Student: Which surface of the target does this antibody Fv cover? The target is a bacterial DUF4258 domain-containing protein, and these are the sequences.

Target: MDLEIYQKLCSKSKILWTQHCLQRMQERDISRADVKNGIATGEIIEDYPEDYPNPSCLIFGYNVNGQILHIVAGCDNINIYIITAYYPDTKKFEDDLKTRRKR

Starting design: VH: EVQLVESGGGLVKPGGSLRLSCAASGFNIRYKYMHWVRQTPEKRLEWVATIEKDDDDNYFPDSVKGRFTISRDNAKNSLYLQMNSLRAEDTAVYYCARAGVYDGWNISRAADVWGQGTTVTVSS VL: DIVMTQTPLSLSVTPGQPASISCKSSQRLVDENGYTYLNWYLQKPGQSPQLLIYYASKRFSGVPDRFSGSGSGTDFTLKISRVEAEDVGVYYCMQSFGFPLTFGGGTKVEIK

Backbone model:
Amino acid sequence: MDLEIYQKLCSKSKILWTQHCLQRMQERDISRADVKNGIATGEIIEDYPEDYPNPSCLIFGYNVNGQILHIVAGCDNINIYIITAYYPDTKKFEDDLKTRRKR
Amino acid sequence: EVQLVESGGGLVKPGGSLRLSCAASGFNIRYKYMHWVRQTPEKRLEWVATIEKDDDDNYFPDSVKGRFTISRDNAKNSLYLQMNSLRAEDTAVYYCARAGVYDGWNISRAADVWGQGTTVTVSS
Amino acid sequence: DIVMTQTPLSLSVTPGQPASISCKSSQRLVDENGYTYLNWYLQKPGQSPQLLIYYASKRFSGVPDRFSGSGSGTDFTLKISRVEAEDVGVYYCMQSFGFPLTFGGGTKVEIK
């Protein structure tokens, strides 16, 4: 996945908000502005090339208040598709909230 | 080819516990949203649980929230439903189901593959 | 919770004749992208439910084209253009717009 493509599409507001992702964002008090800022400030920290039905990635970024935000997204070169977004914790990630803990 | 096989049903007294298992074959459970759906003796279908593929979150209706737990073991390609504090109204056939229908990245959440079901009877 | 109401409760059809089943939701099931989260299932006698229609009108793989779904707001219809003996069973609508996911009460279809 190429972060520059995500950031370019994000700057043009070429984002498709799935019903699933919007429900999850509402439950977690994450706004569309938070997600857009997360992509704009972010970096890809994991790739999921075998994700079903299409490849996706995990983006690490910051919400509008500077809090760390995780965004799972895919891209078809026309739009970004937001699969889900959440505030990470240290159960699954190291203290940097970028490195997945080994089991 | 693609199959889901439930097991672990049986007769249990009110207040008891039971653990249902669902063995998946022909696909990797780790890449799929999975449901448990039950069918009452009156033939009503009720959604019981969903587990996410991207994080640990799961969902339950109020009728079972706090009593039921859903989990998966990706290494065994299996899904589980732990049912505690069982009540007579939990009597049903329990189906494991796969949510595998999309348009692009947009999931419909429709169940496209169902197991044969396992019967749970809660009775004195 | 989104309440799903099916009518009729049962339907007796002469083979080869059309059948129509109604499903009404207590709220709209369409998202901002135009996806309508209404699904139809058939449970044949002694079998598990099987998916017929998703997104209100899309036939699932392997479903005969005599089955069609319509609707885009709160009123949905499943039509069978020519009922066959293998179409006997109970039909359920289900909304997948939001949790909790909810089913209609079912419509039993029989051949007379």

Tutor: It covers a helical face bearing target Q19, H20, R24 and R28, and a loop running from E50 to N54. Numbering is sequential along each chain, and binder residues are marked VH or VL. All structures and binding outcomes here are computed predictions, with nothing measured experimentally. Each mutant is compared with the incumbent, the best design so far.

Student: What does VH A99→F, in CDR-H3, do?

Tutor: It is predicted to impair binding severely. The alanine makes no lasting contact with the target, and the mutant cannot be placed reliably, so contacts do not explain the result. A bulky ring may disturb the base of the loop.

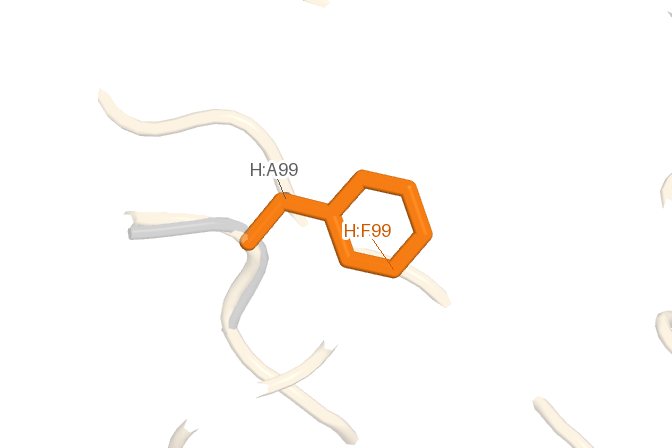
VH A99→F is overlaid on the incumbent's pose, old side chain gray and new orange, with no target residue (blue in other close-ups) near enough to draw. Dashes in these pictures mark polar contacts in a single prediction; the text counts only contacts that most of the models share.

Student: And VH I107→Y, further along that loop?

Tutor: It scores far below the incumbent. The isoleucine rests against target H20, whereas tyrosine leaves the binding arrangement uncertain. Perhaps this spot needs a compact nonpolar side chain.

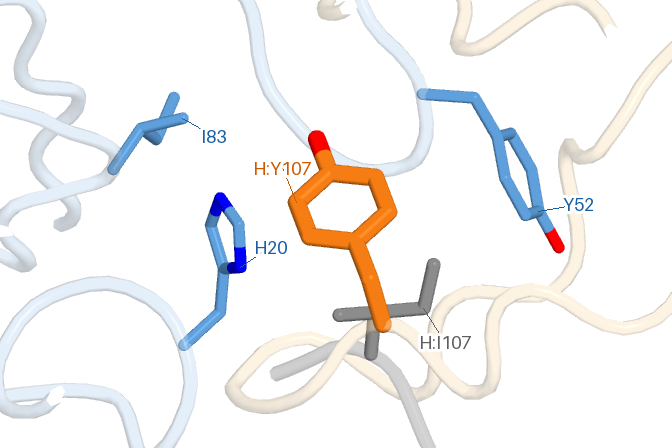
VH I107→Y is shown with target H20, Y52 and I83.

Student: What about VH G104→L, also in CDR-H3?

Tutor: Predicted binding is much weaker. The glycine backbone hydrogen-bonds to target N54, and with leucine no dependable complex emerges. Glycine permits backbone shapes that other residues resist, which may matter here.

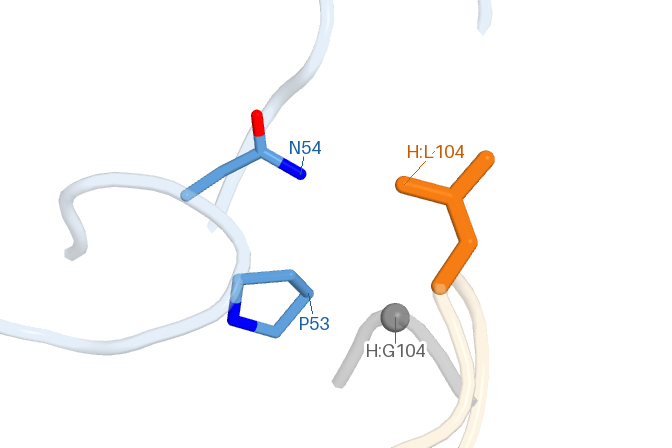
VH G104→L appears beside target P53 and N54.

Student: How does VH I107→E fare?

Tutor: It underperforms heavily in silico, with no trustworthy placement. A charged group replaces the hydrocarbon against target H20. Taken with tyrosine, this suggests that both the shape and the nonpolar character of isoleucine count.

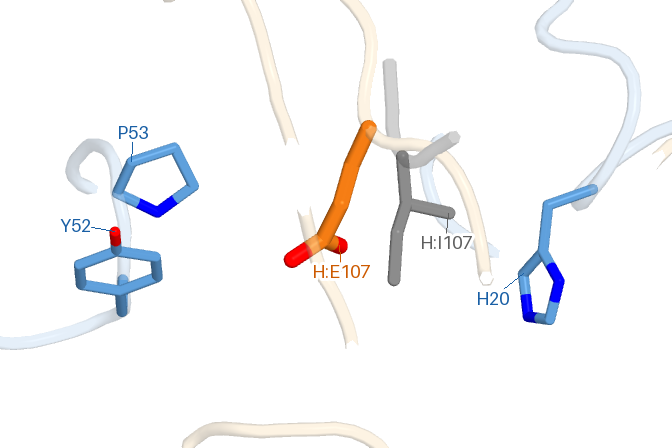
VH I107→E is overlaid on the incumbent's pose with target H20, Y52 and P53.

Student: What happens with VL N33→M, in CDR-L1?

Tutor: The modelled interface deteriorates sharply. The asparagine hydrogen-bonds to the backbone of target W17. Methionine has no amide to do that job, a plausible cause, though the mutant's own contacts are too uncertain to read.

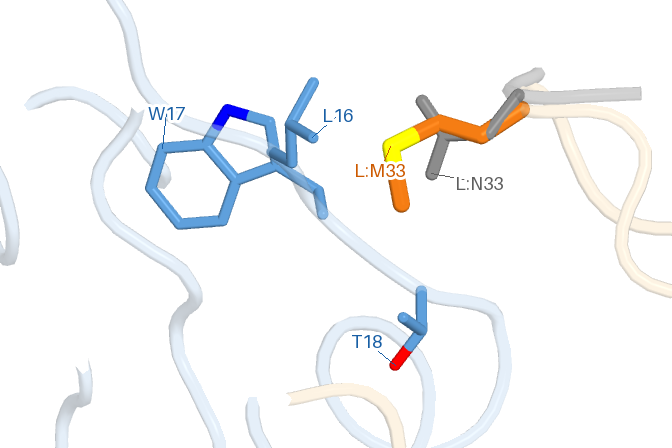
VL N33→M is shown with target L16, W17 and T18.

Student: And VH E52→A, in CDR-H2?

Tutor: It scores far below the starting design, which remains the incumbent. The glutamate hydrogen-bonds to target H20 and lies against R24, forming a salt bridge. Alanine has neither the reach nor the charge, which may be why the mutant finds no convincing position.

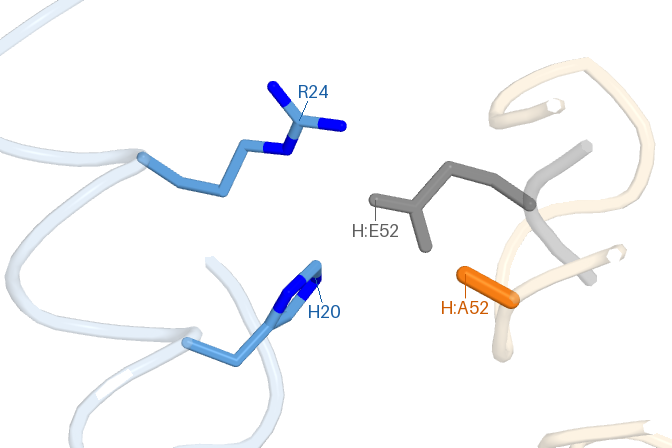
VH E52→A appears with target H20 and R24.

Student: What does VH D55→I do in the same loop?

Tutor: It is predicted to improve binding, and this mutant becomes the incumbent. The aspartate forms salt bridges with target R24 and R28. Isoleucine instead sits against target Y86, while VH D54 gains contact with target Y48. Exposed salt bridges compete with water, so covering an aromatic surface may be worth more here.

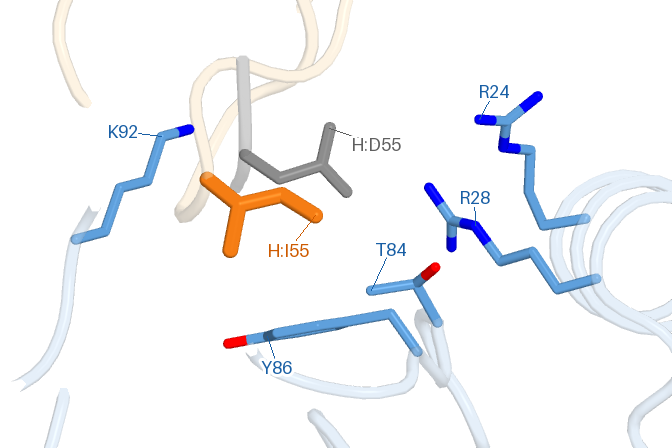
VH D55→I is shown among target R24, R28, T84, Y86 and K92.

Student: And next door, VH D54→G?

Tutor: Predicted binding is about the same, so the incumbent stays. The aspartate touches target Y48 and V72 but lies near the similarly charged D51. Glycine makes no persistent contact, and VH Y33 stops packing against target H20. Relief from repulsion may offset the lost packing.

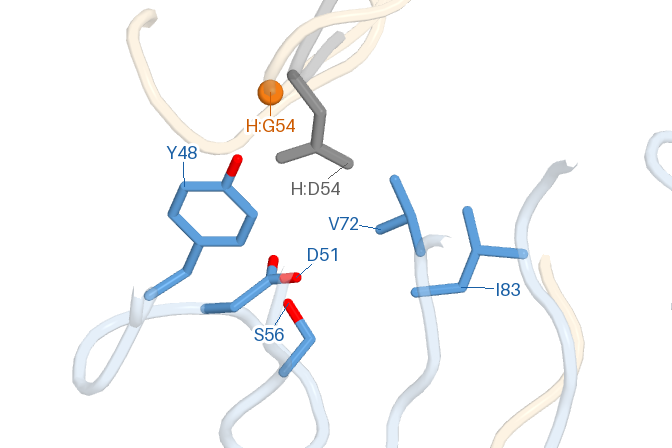
VH D54→G appears with target Y48, D51, S56, V72 and I83.

Student: What about VH N106→R, in CDR-H3?

Tutor: It is predicted to impair binding greatly. The asparagine only grazes target T18 and Q19, yet arginine leaves no reliable complex. A lightly engaged position may still lack room for a long, charged side chain.

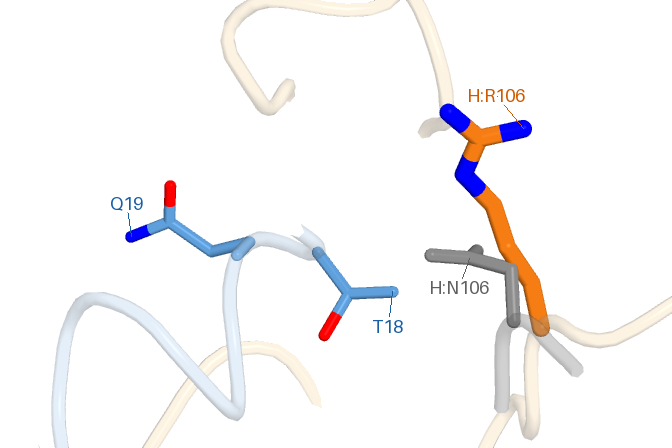
VH N106→R is shown beside target T18 and Q19.

Student: How does VH Y102→N, in that loop, compare?

Tutor: It underperforms in silico. The tyrosine lies against target Y52 and P53. Asparagine keeps both contacts and adds a hydrogen bond to Y52, but elsewhere VH D57 loses its salt bridge to target R24. A broad ring probably suits this tyrosine and proline surface better than a small amide does.

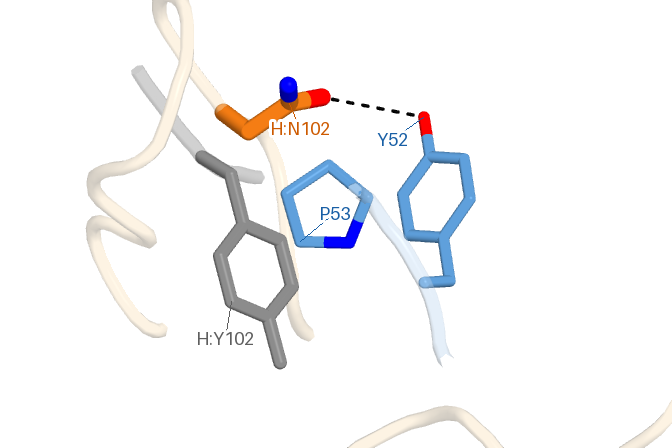
VH Y102→N appears with target Y52 and P53.

Student: And VH R109→L, also in CDR-H3?

Tutor: Predicted binding is much stronger, and the mutation joins VH D55→I in the incumbent. The arginine hydrogen-bonds to target H20 and Q23, whereas leucine packs against H20. Elsewhere, VH D57 gains a hydrogen bond to target T84, and the VH N58 backbone gains one to target R24 as VH Y59 loses its own. The histidine ring seems to prefer a nonpolar neighbor here, though those wider shifts may contribute.

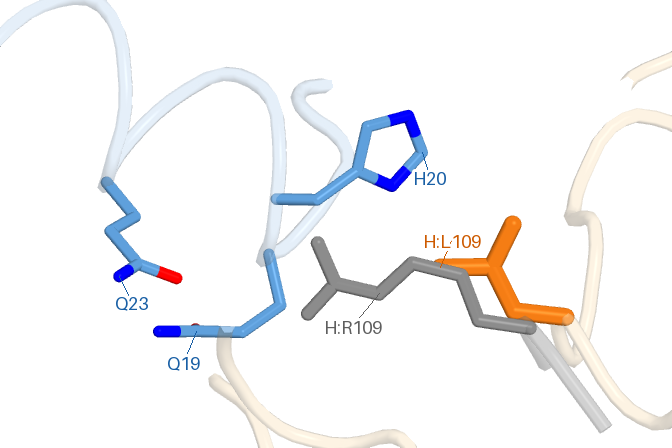
VH R109→L is shown with target Q19, H20 and Q23.

Student: What does VH E52→D do?

Tutor: The modelled interface deteriorates markedly. In this incumbent the glutamate rests against target T84. Aspartate instead meets target R24 in a salt bridge, while VH Y33 loses its hydrogen bond to target H20 and VH K53 loses packing against target D51 and I83. Since alanine also fares poorly, glutamate's length seems important, and charge alone insufficient.

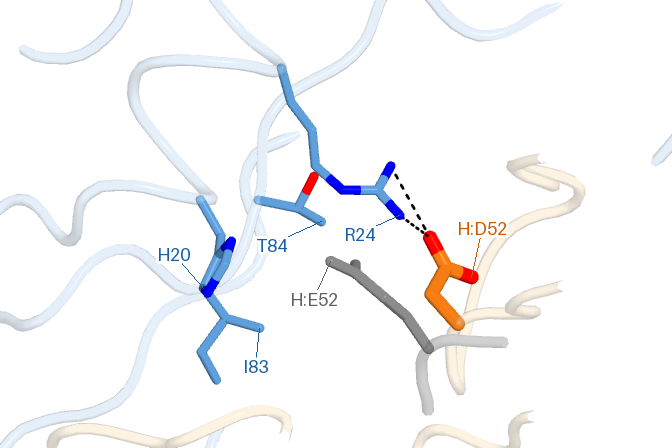
VH E52→D appears among target H20, R24, I83 and T84.

Student: What about VL D31→G, in CDR-L1?

Tutor: It scores far below the incumbent. The aspartate packs against target Q19, which glycine scarcely reaches. VH W105 also shifts from target L16 and W17 toward P53, N54 and G74, and VH D57 loses its hydrogen bond to target T84. This small side chain may help seat the whole Fv.

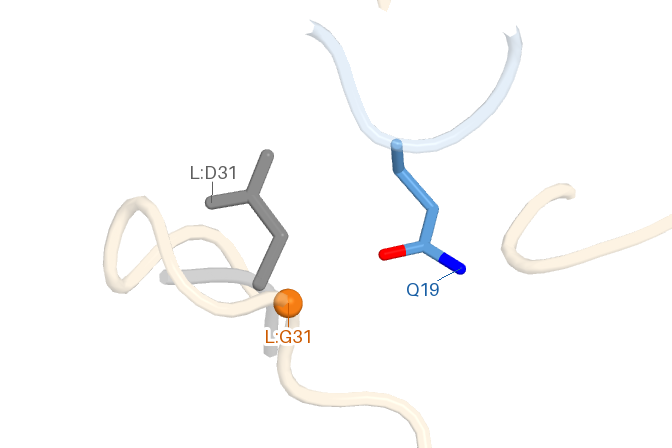
VL D31→G is shown beside target Q19.

Student: And VL D31→S?

Tutor: Predicted binding is weaker, though the drop is smaller than with glycine. Serine retains the contact with target Q19. However, VH Y33 loses its hold on target H20, which VL Y37 and the VL S96 backbone now contact, and the bond from VH D57 to target T84 disappears again. Having a side chain here apparently helps, with aspartate's shape or charge adding something more.

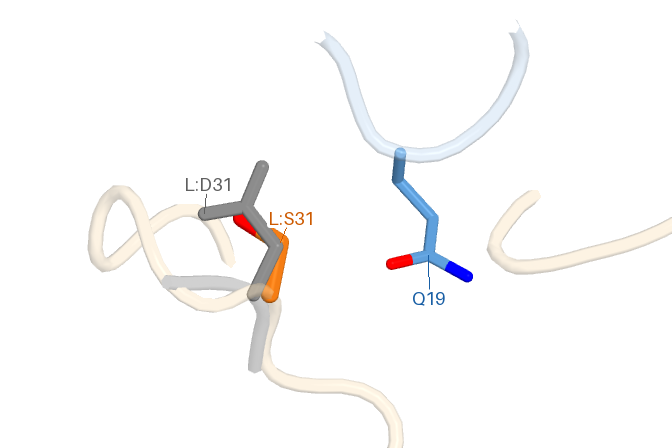
VL D31→S appears beside target Q19.

Student: How does VH D57→W, in CDR-H2, fare?

Tutor: It underperforms in silico. The aspartate forms salt bridges with target R24 and R28 and a hydrogen bond with T84. Tryptophan trades these for packing against R28 and Y86. Among other shifts, target H20 again loses VH Y33 and gains VL contacts. The large ring may push the interface out of register.

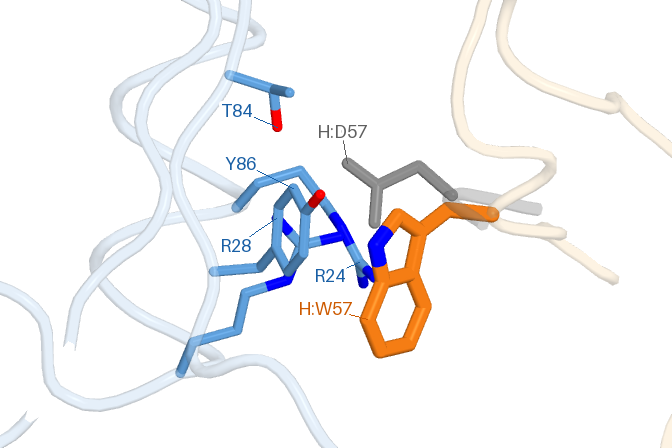
VH D57→W is shown with target R24, R28, T84 and Y86.

Student: What happens with VH D54→L?

Tutor: The modelled interface improves, and this mutant becomes the incumbent. Leucine keeps the aspartate's contact with target Y48 and adds packing against D51. Glycine also removes the negative charge near that acidic residue but brings no gain, so the benefit probably comes from shedding the charge while still filling the space.

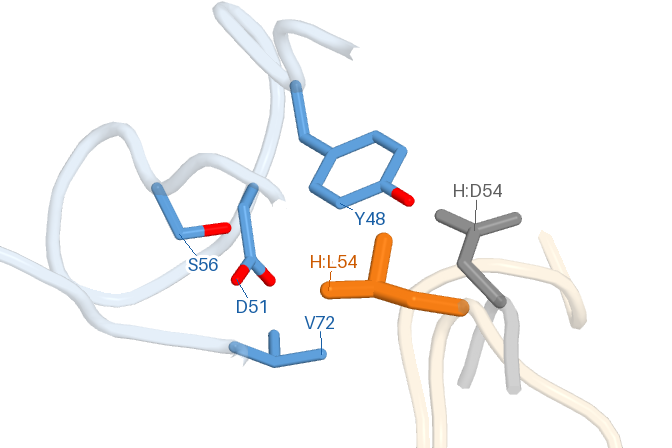
VH D54→L appears with target Y48, D51, S56 and V72.

Student: And VH D57→L?

Tutor: It scores about level with the incumbent and is not kept. The salt bridges to target R24 and R28 give way to packing against Y86. Other contacts change too: VH Y59 gains a hydrogen bond to target R28, while VH Y33 loses one to target H20. The exchanges seem to balance, suggesting that tryptophan's trouble is bulk more than lost charge.

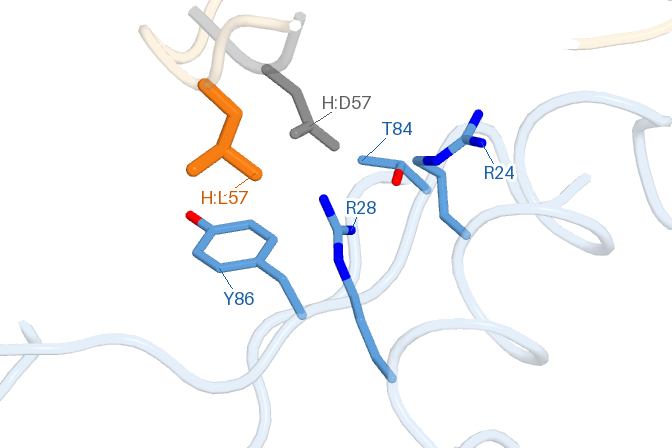
VH D57→L is shown with target R24, R28, T84 and Y86.

Student: Which design is best overall?

Tutor: The one carrying VH D54→L, VH D55→I and VH R109→L. Its predicted binding is much stronger than the starting design's, and its interface is modelled with confidence.

Final design: VH: EVQLVESGGGLVKPGGSLRLSCAASGFNIRYKYMHWVRQTPEKRLEWVATIEKLIDDNYFPDSVKGRFTISRDNAKNSLYLQMNSLRAEDTAVYYCARAGVYDGWNISLAADVWGQGTTVTVSS VL: DIVMTQTPLSLSVTPGQPASISCKSSQRLVDENGYTYLNWYLQKPGQSPQLLIYYASKRFSGVPDRFSGSGSGTDFTLKISRVEAEDVGVYYCMQSFGFPLTFGGGTKVEIK

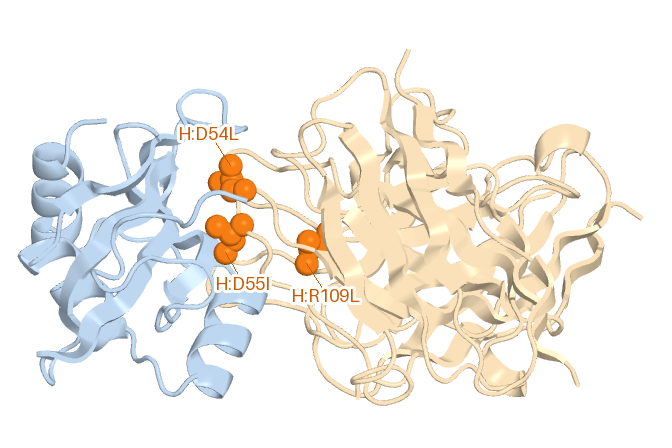
The whole final complex is shown with the target pale blue, the binder pale orange and the side chains that differ from the start as orange spheres.

Student: So what does this target want from a binder?

Tutor: The predictions favor medium-sized nonpolar side chains against its rings: VH L54 on target Y48, VH I55 on target Y86 and nearby V72, and VH L109 on target H20. Aromatic residues carry much of the remaining interface, with VH Y102 on target Y52 and P53, VH Y33 on target H20, and VH W105 on target L16 to T18 and Y81, although the latter two binder residues are not varied here.

They also favor particular polar residues: the full-length glutamate at VH E52, VL D31 against target Q19, and VL N33 bonded to the backbone of target W17. VH D57 pairs with target R24 and R28, but leucine serves about equally well.

The predictions argue against large replacements at VH A99, VH G104, VH N106 and VH D57, against tyrosine or glutamate in place of VH I107, and against shrinking VH E52, VH Y102 or VL D31. An added hydrogen bond or salt bridge need not strengthen predicted binding when contacts elsewhere are lost with it.